Student: The target is the phosphocarrier protein HPr from Arthrobacter.

Target sequence: MEVSVVVANPRGVHAMLAVRIAAIADGFSGRVFLRLASDPNHSVDASQVTSILSLGAGTDEVVTISCDGPGAEKTVAALVAVLTDVD

Starting minibinder: SSIEEAIAELEQAPPEERSEEQLELADKIFEKLLRRLERARRRRRNGEISRDELRRELRRILRQMQRVVSFPPDEEMRELMRRAVRNDIRGALQ

Computed backbone of the complex, before any changes:
Amino acid sequence: MEVSVVVANPRGVHAMLAVRIAAIADGFSGRVFLRLASDPNHSVDASQVTSILSLGAGTDEVVTISCDGPGAEKTVAALVAVLTDVD
Amino acid sequence: SSIEEAIAELEQAPPEERSEEQLELADKIFEKLLRRLERARRRRRNGEISRDELRRELRRILRQMQRVVSFPPDEEMRELMRRAVRNDIRGALQ
Repeated sequence: MEVSVVVANPRGVHAMLAVRIAAIADGFSGRVFLRLASDPNHSVDASQVTSILSLGAGTDEVVTISCDGPGAEKTVAALVAVLTDVD
Repeated sequence: SSIEEAIAELEQAPPEERSEEQLELADKIFEKLLRRLERARRRRRNGEISRDELRRELRRILRQMQRVVSFPPDEEMRELMRRAVRNDIRGALQ
């Protein structure tokens, strides 16, 4: 499944947000991918904190989450909650 | 190095007296170390450094990371940070 979300945090996807994202992705049995809607050919593995940071997702940017398999809906919902958290 | 100086400054404050400024400093140091890790991984992928050079850089980064990830007062957050760093280093060596 694919879901798009606007990054609400005024610092964008910074280190601590990336740690939370990676923890959620690590708990999923399959693979989780993130990309900027503005750069559809650059997809990163969300289980690696440095890969998440390399995405360069800033505040108000649209991030697309790709996640397939059992438990994908719950995993995506958790990722949406983190990406919309303002701290 | 300026990272080492910043970590030394962070470590001067006892854990029970951690200020908002020191938590912000720890967060900034953590991000800088993650950016060093990302750069080392990229340079290895691009053939700019050898596997032995990568291992030496990862050991240096990990030693500094272990000091920084102990700083937040929340144990759950400390464990998430440690796990994220461990997983990323493991991925770098594959």

Tutor: All structures and binding effects here are model predictions, not experimental findings.

Student: What's the effect of isoleucine in place of the binder's Leu34, with lysine in place of its Asp88?

Tutor: Negative, the prediction says. Leu34, on binder helix 2, rests against the target's Ala15, Val49 and Leu53, whereas isoleucine only grazes target Val49 and Thr50. Asp88, on helix 4, hydrogen-bonds to the backbone of those last two residues, which suits a carboxylate. Lysine keeps a bond to Thr50 but loses the backbone grip, and the binder shifts. Either mutation could be responsible.

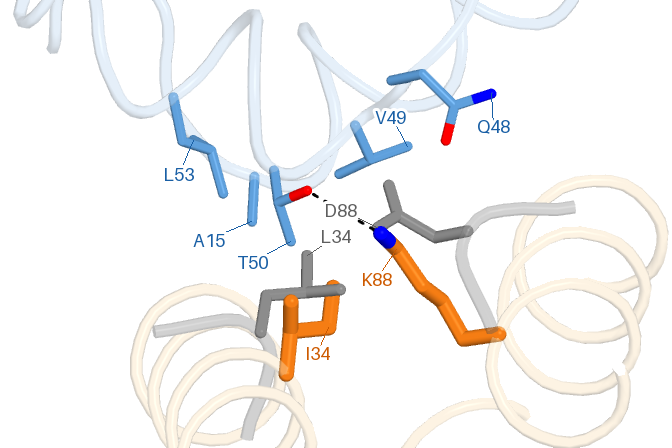
Isoleucine at 34 and lysine at 88 near target Ala15, Val49, Thr50 and Leu53, with old side chains gray, new ones orange and target residues blue. These views use one predicted model apiece and draw its polar contacts as dashes; some don't hold up in repeat predictions, and the text doesn't count them.

Student: Relative to the running best, would leucine in place of Asn87 and tyrosine in place of Asp88 be expected to raise or lower binding?

Tutor: Lower it sharply, most likely. Asn87 only brushes the target's Asp26 and Gln48, and leucine finds no lasting partner. Tyrosine leans on target Val49 but forfeits the aspartate's hydrogen bonds, and the binder moves again. Losing that polar anchor may matter, though the mutations aren't tested separately.

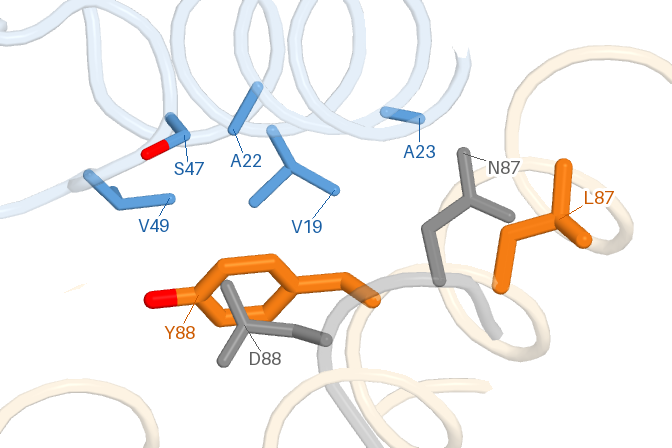
Leucine at 87 and tyrosine at 88 near target Ser47 and Val49, with the old binder overlaid on the new pose.

Student: Could valine in place of Leu34 weaken the interaction?

Tutor: Yes, it's predicted to weaken it greatly. Valine touches the target's Val49, Thr50 and Leu53 but misses Ala15, and binder Ala84 loses Val49. A shorter side chain, branched near the backbone, probably fills this greasy patch less well.

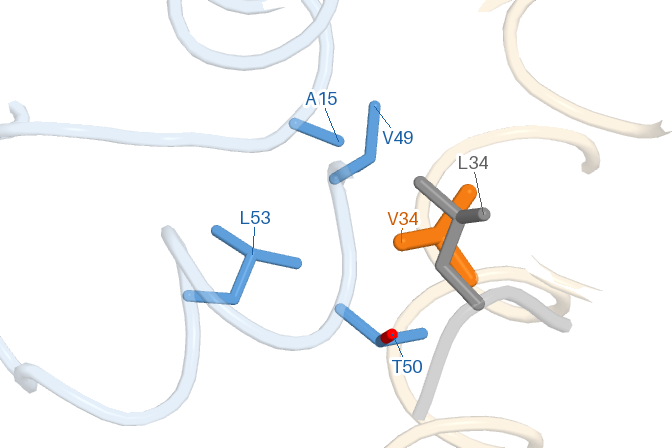
Valine at 34 with target Ala15, Val49, Thr50 and Leu53.

Student: Does tryptophan in place of Leu34 make the association less stable?

Tutor: Yes, it's predicted to be less stable. The ring spans the target's Val19, Val49, Thr50 and Leu53, but binder Phe30 loses target Ala15 and Val19, and binder Met77 loses target Met16. The bulk seems to come at the expense of other nonpolar contacts.

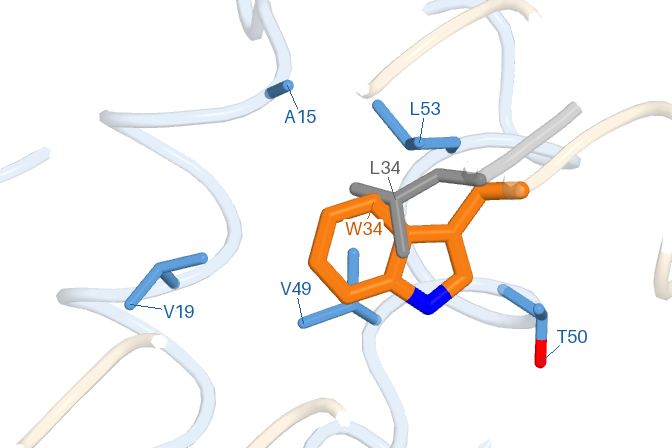
Tryptophan at 34 with target Val19, Val49, Thr50 and Leu53.

Student: What's the verdict on tryptophan in place of Phe30, with glycine in place of Leu80?

Tutor: Unfavorable: much weaker predicted binding. Phe30 covers the target's Ala15, Met16 and Val19, while Leu80 skims target Val19 and Ala23. The variant has no reliable placement on the target, so I can only speculate that the larger ring crowds the interface or glycine loosens helix 4.

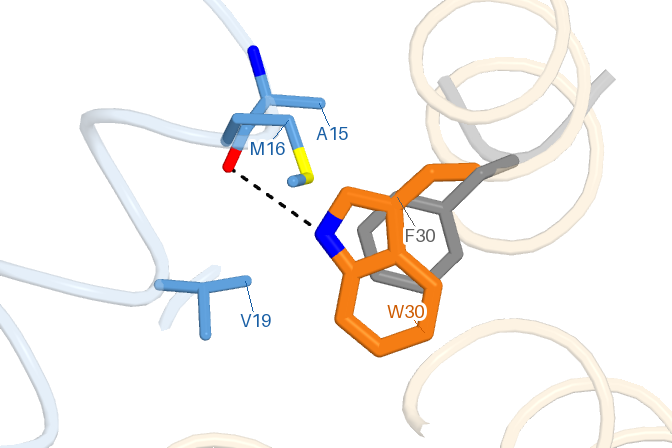
Tryptophan at 30 with target Ala15, Met16 and Val19.

Student: Do tyrosine in place of Leu34 and histidine in place of Met81 make this a weaker binder in the predictions?

Tutor: Yes, far weaker in the model. Tyrosine lies against the target's Val49, Thr50 and Leu53, and histidine trades the methionine's contact with target Met16 for Val19. Binder Phe30 loses its hold on the Ala15, Met16 and Val19 patch. This resembles the disruption with tryptophan at 34, but histidine may contribute.

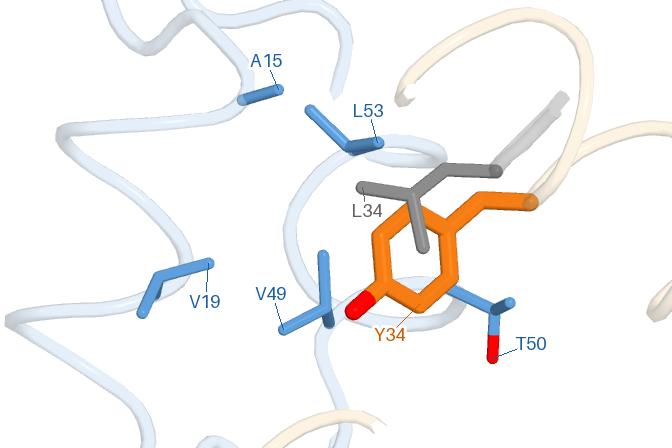
Tyrosine at 34 with target Ala15, Val49, Thr50 and Leu53.

Student: What's the effect of isoleucine in place of Leu37?

Tutor: Positive, by prediction. Both side chains sit against the target's Thr50 from helix 2, so the contacts don't explain the gain. Isoleucine carries forward into the running best.

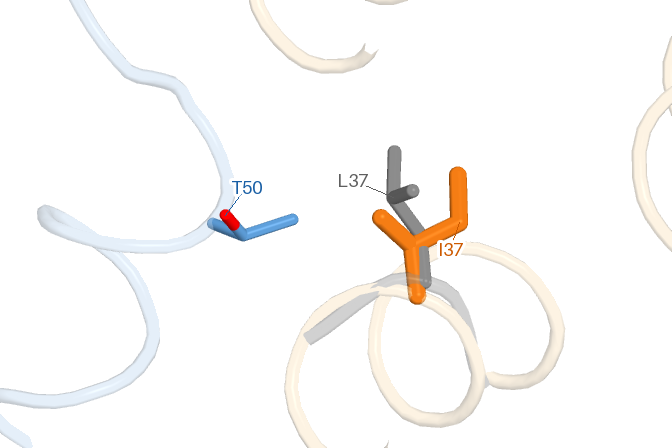
Isoleucine at 37 with target Thr50.

Student: Against that running best, would valine in place of Leu34 be predicted to raise or lower binding?

Tutor: Lower it substantially, most likely. Here leucine and valine both touch the target's Val49, Thr50 and Leu53. However, binder Phe30 loses target Met16, and binder Glu31 loses its hydrogen bond to the target's Ala15 backbone. Leucine's shape may help seat the rest of the helix.

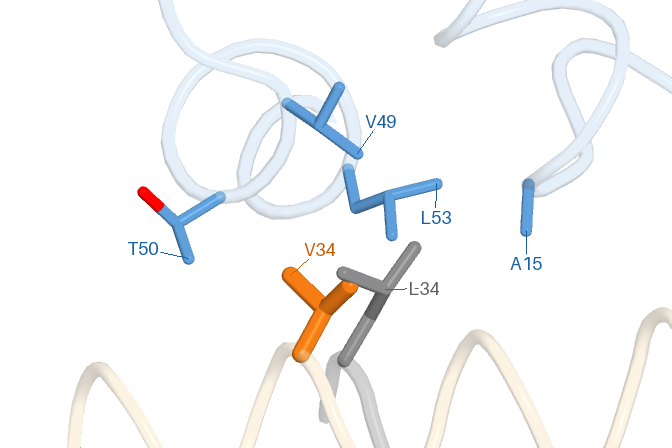
Valine at 34 beside target Val49, Thr50 and Leu53.

Student: Could tyrosine in place of Asp27 and methionine in place of Arg35 weaken the interaction?

Tutor: Yes, they're expected to weaken it a lot. Asp27 forms a salt bridge with the target's Arg11, which neutral tyrosine gives up to lie against target Met16. Arg35 hydrogen-bonds to the target's Leu53 backbone, whereas methionine merely grazes target Thr50. Either lost polar link could account for the drop.

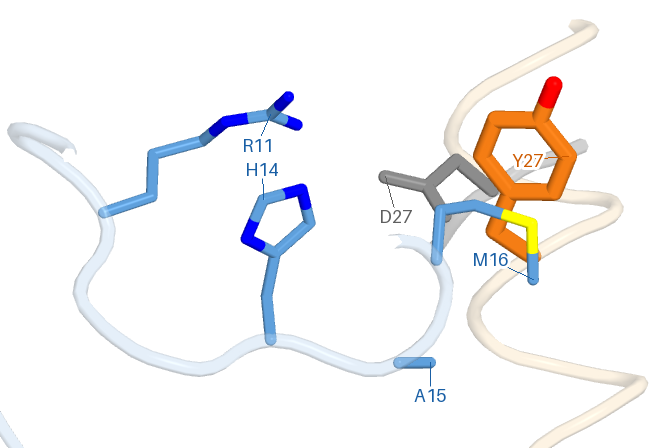
Tyrosine at 27 with target Arg11, His14, Ala15 and Met16.

Student: Do asparagine in place of Phe30 and arginine in place of Glu31 make the association less stable?

Tutor: Yes, much less stable, as modelled. The originals both meet the target's Ala15, Phe30 with its ring and Glu31 through a bond to the backbone. The variant can't be docked with confidence. A small amide would plausibly cover that nonpolar surface poorly, and arginine reverses a charge, but their effects can't be separated.

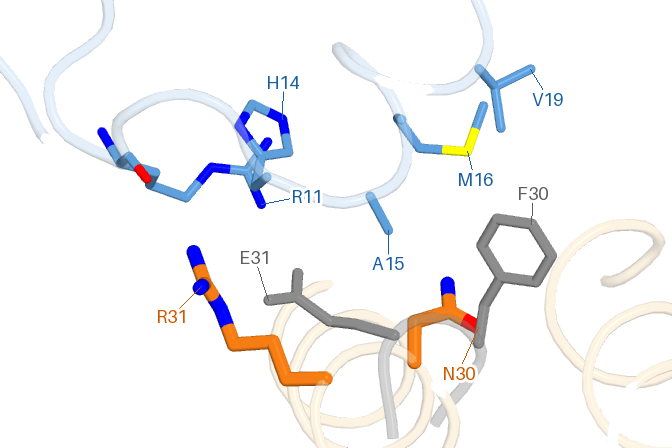
Asparagine at 30 and arginine at 31, overlaid on the earlier pose, near target Ala15, Met16 and Val19.

Student: What's the verdict on tyrosine in place of Glu31, with arginine in place of Leu80?

Tutor: Unfavorable: far weaker binding is expected. The mutations remove the glutamate that bonds to target Ala15 and put a charge where leucine skims the target's nonpolar Val19 and Ala23. No trustworthy pose emerges, so either explanation is conjecture.

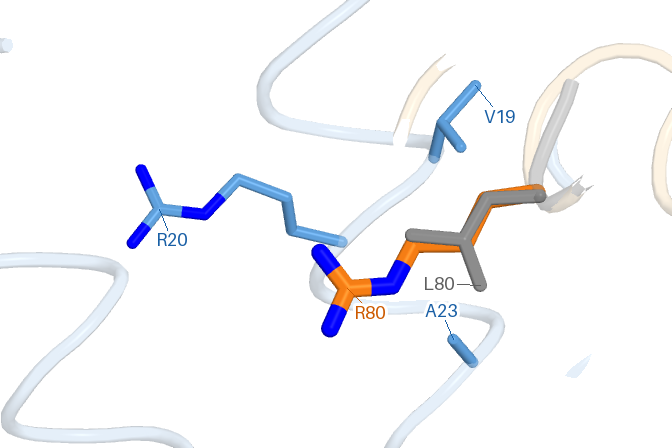
Arginine at 80 with target Val19, Arg20 and Ala23.

Student: Do tyrosine in place of Asn87 and asparagine in place of Gly91 make this a weaker binder, as modelled?

Tutor: No, a stronger one is predicted. Where Asn87 made only glancing contact, tyrosine hydrogen-bonds to the target's Ser47 and lies against its Gln48, a loop that seems to suit a ring with a polar tip. Position 91 just brushes Gln48 before and after. Elsewhere, binder Asp27 takes over the bond to the target's Ala15 backbone from Glu31, and binder Glu24 meets target Arg11. Neither mutation earns the credit alone, and both join the running best.

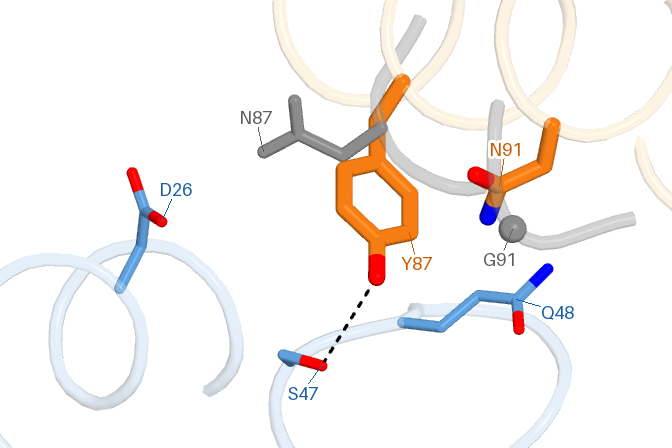
Tyrosine at 87 and asparagine at 91 with target Asp26, Ser47 and Gln48.

Student: What's the effect of methionine in place of Glu38?

Tutor: Strongly negative, as computed. Glu38 hardly reaches the target's Gln48 and Thr50, while methionine settles against its Thr50, Leu53 and Ser54. But binder Asp27 loses target His14 and Ala15, including the backbone bond. Extra contact here may pull the helix away from a more useful one.

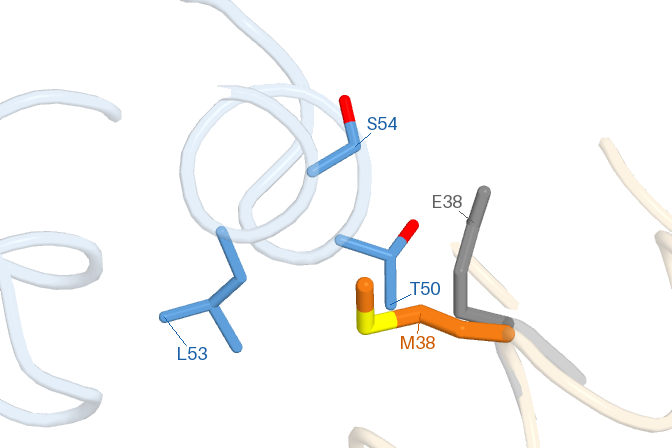
Methionine at 38 near target Thr50, Leu53 and Ser54, with the old binder overlaid on the new pose.

Student: Would valine in place of Leu34 and threonine in place of the binder's Ser50 be expected to raise or lower binding?

Tutor: Lower it steeply, most likely. Position 34 swaps the target's Val49 for its Thr50, and helix 4 loses contacts with target Met16, Val19 and Gln48. Binder position 50, in a loop, stays clear of the target either way. Valine is the likelier cause, given its earlier results alone.

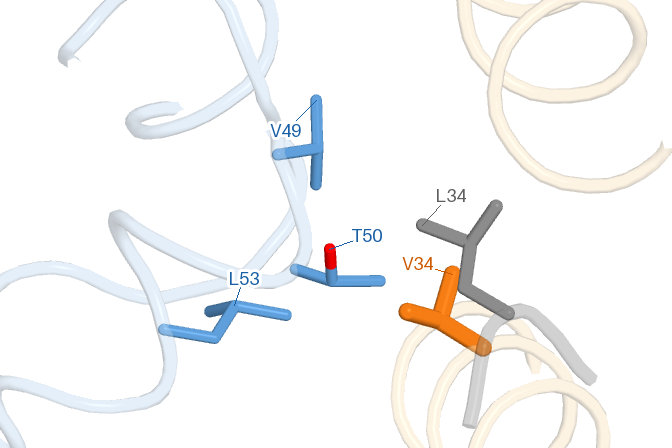
Valine at 34 near target Val49, Thr50 and Leu53.

Student: Could tyrosine in place of Leu23 and glutamate in place of Leu80 weaken the interaction?

Tutor: Yes, they're predicted to weaken it severely. Leu23, on helix 2, grazes the target's Met16, and Leu80 now rests on target Val19 and Arg20. The model can't place the variant with any certainty. Glutamate might pair with Arg20, but would be a poor cover for Val19, and tyrosine could also be at fault.

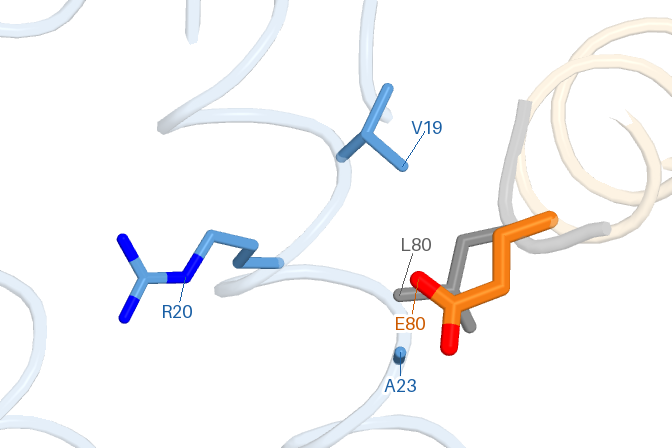
Glutamate at 80 with target Val19, Arg20 and Ala23.

Student: Does tyrosine in place of Leu23, on its own, make the association less stable?

Tutor: Yes, far less stable in the prediction, so the previous round's drop needn't come from glutamate. Tyrosine only skims the target's Arg11 and Met16, and binder Asp88 loses a hydrogen bond to target Gln48. Such small contact changes leave the size of the effect unexplained.

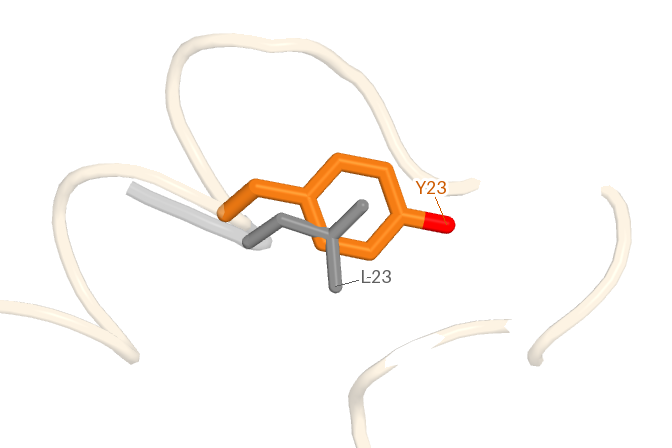
Tyrosine at 23, with no target residue close enough to draw.

Student: What's the verdict on tyrosine in place of Leu23, with leucine in place of Ile37?

Tutor: Unfavorable: much weaker modelled binding. Tyrosine makes no lasting target contact. Neither does Ile37 in the running best, and the restored leucine just brushes target Thr50. Binder Leu80 loses target Val19, and the Asp88 bond to target Gln48 goes again. Tyrosine alone did similar harm, and leucine doesn't rescue it.

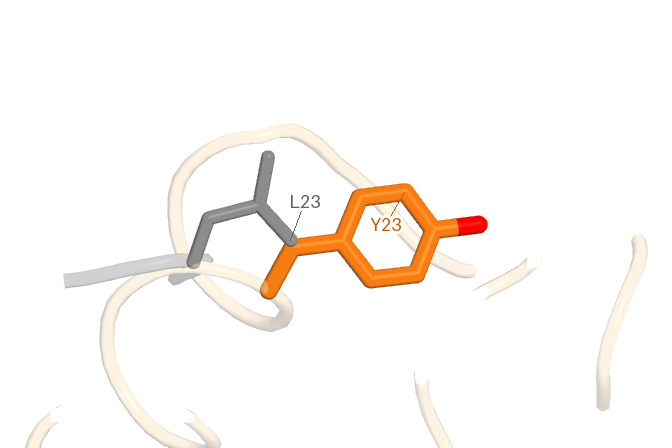
Tyrosine at 23 in the double mutant, with no target residue near enough to show.

Student: Which design is best overall?

Tutor: The one with isoleucine at 37, tyrosine at 87 and asparagine at 91. It's predicted to bind far better than the start, with a confidently modelled interface.

Final sequence: SSIEEAIAELEQAPPEERSEEQLELADKIFEKLLRRIERARRRRRNGEISRDELRRELRRILRQMQRVVSFPPDEEMRELMRRAVRYDIRNALQ

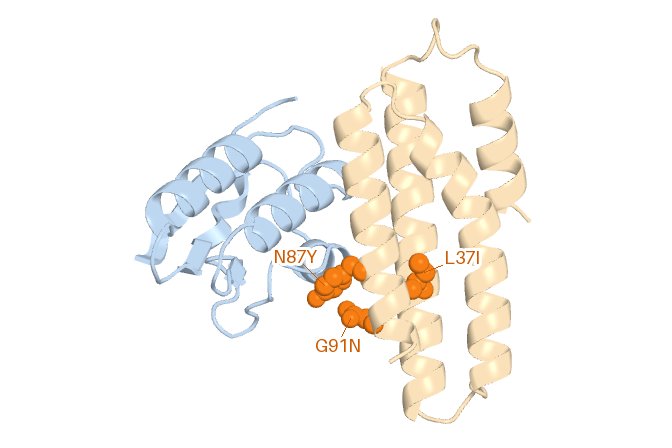
The final complex, with the target pale blue, the binder pale orange and side chains that differ from the start as orange spheres.

Student: So what does this target want from a binder?

Tutor: The predictions favor nonpolar side chains from helices 2 and 4 covering the target's Ala15, Met16, Val19 and Val49: the binder's Phe30, Leu34, Met77, Leu80 and Met81. The evidence is clearest at 34, where leucine beats smaller, differently branched and aromatic replacements.

Around that core, they favor matched polar partners. Binder Glu24 pairs with target Arg11, and binder Arg83 with target Asp26. Binder Asp27 bonds to the target's backbone at Ala15 and Met16, while Tyr87 and Asp88 engage its Ser47 and Gln48 loop. They also prefer isoleucine at 37, for reasons the contacts don't reveal.

They argue against tyrosine at 23 and methionine at 38. Replacing Asp27, Phe30, Glu31, Leu80 or Asp88 also looks risky, though those were only changed in pairs. Above all, avoid adding contact in one spot at the cost of anchors elsewhere.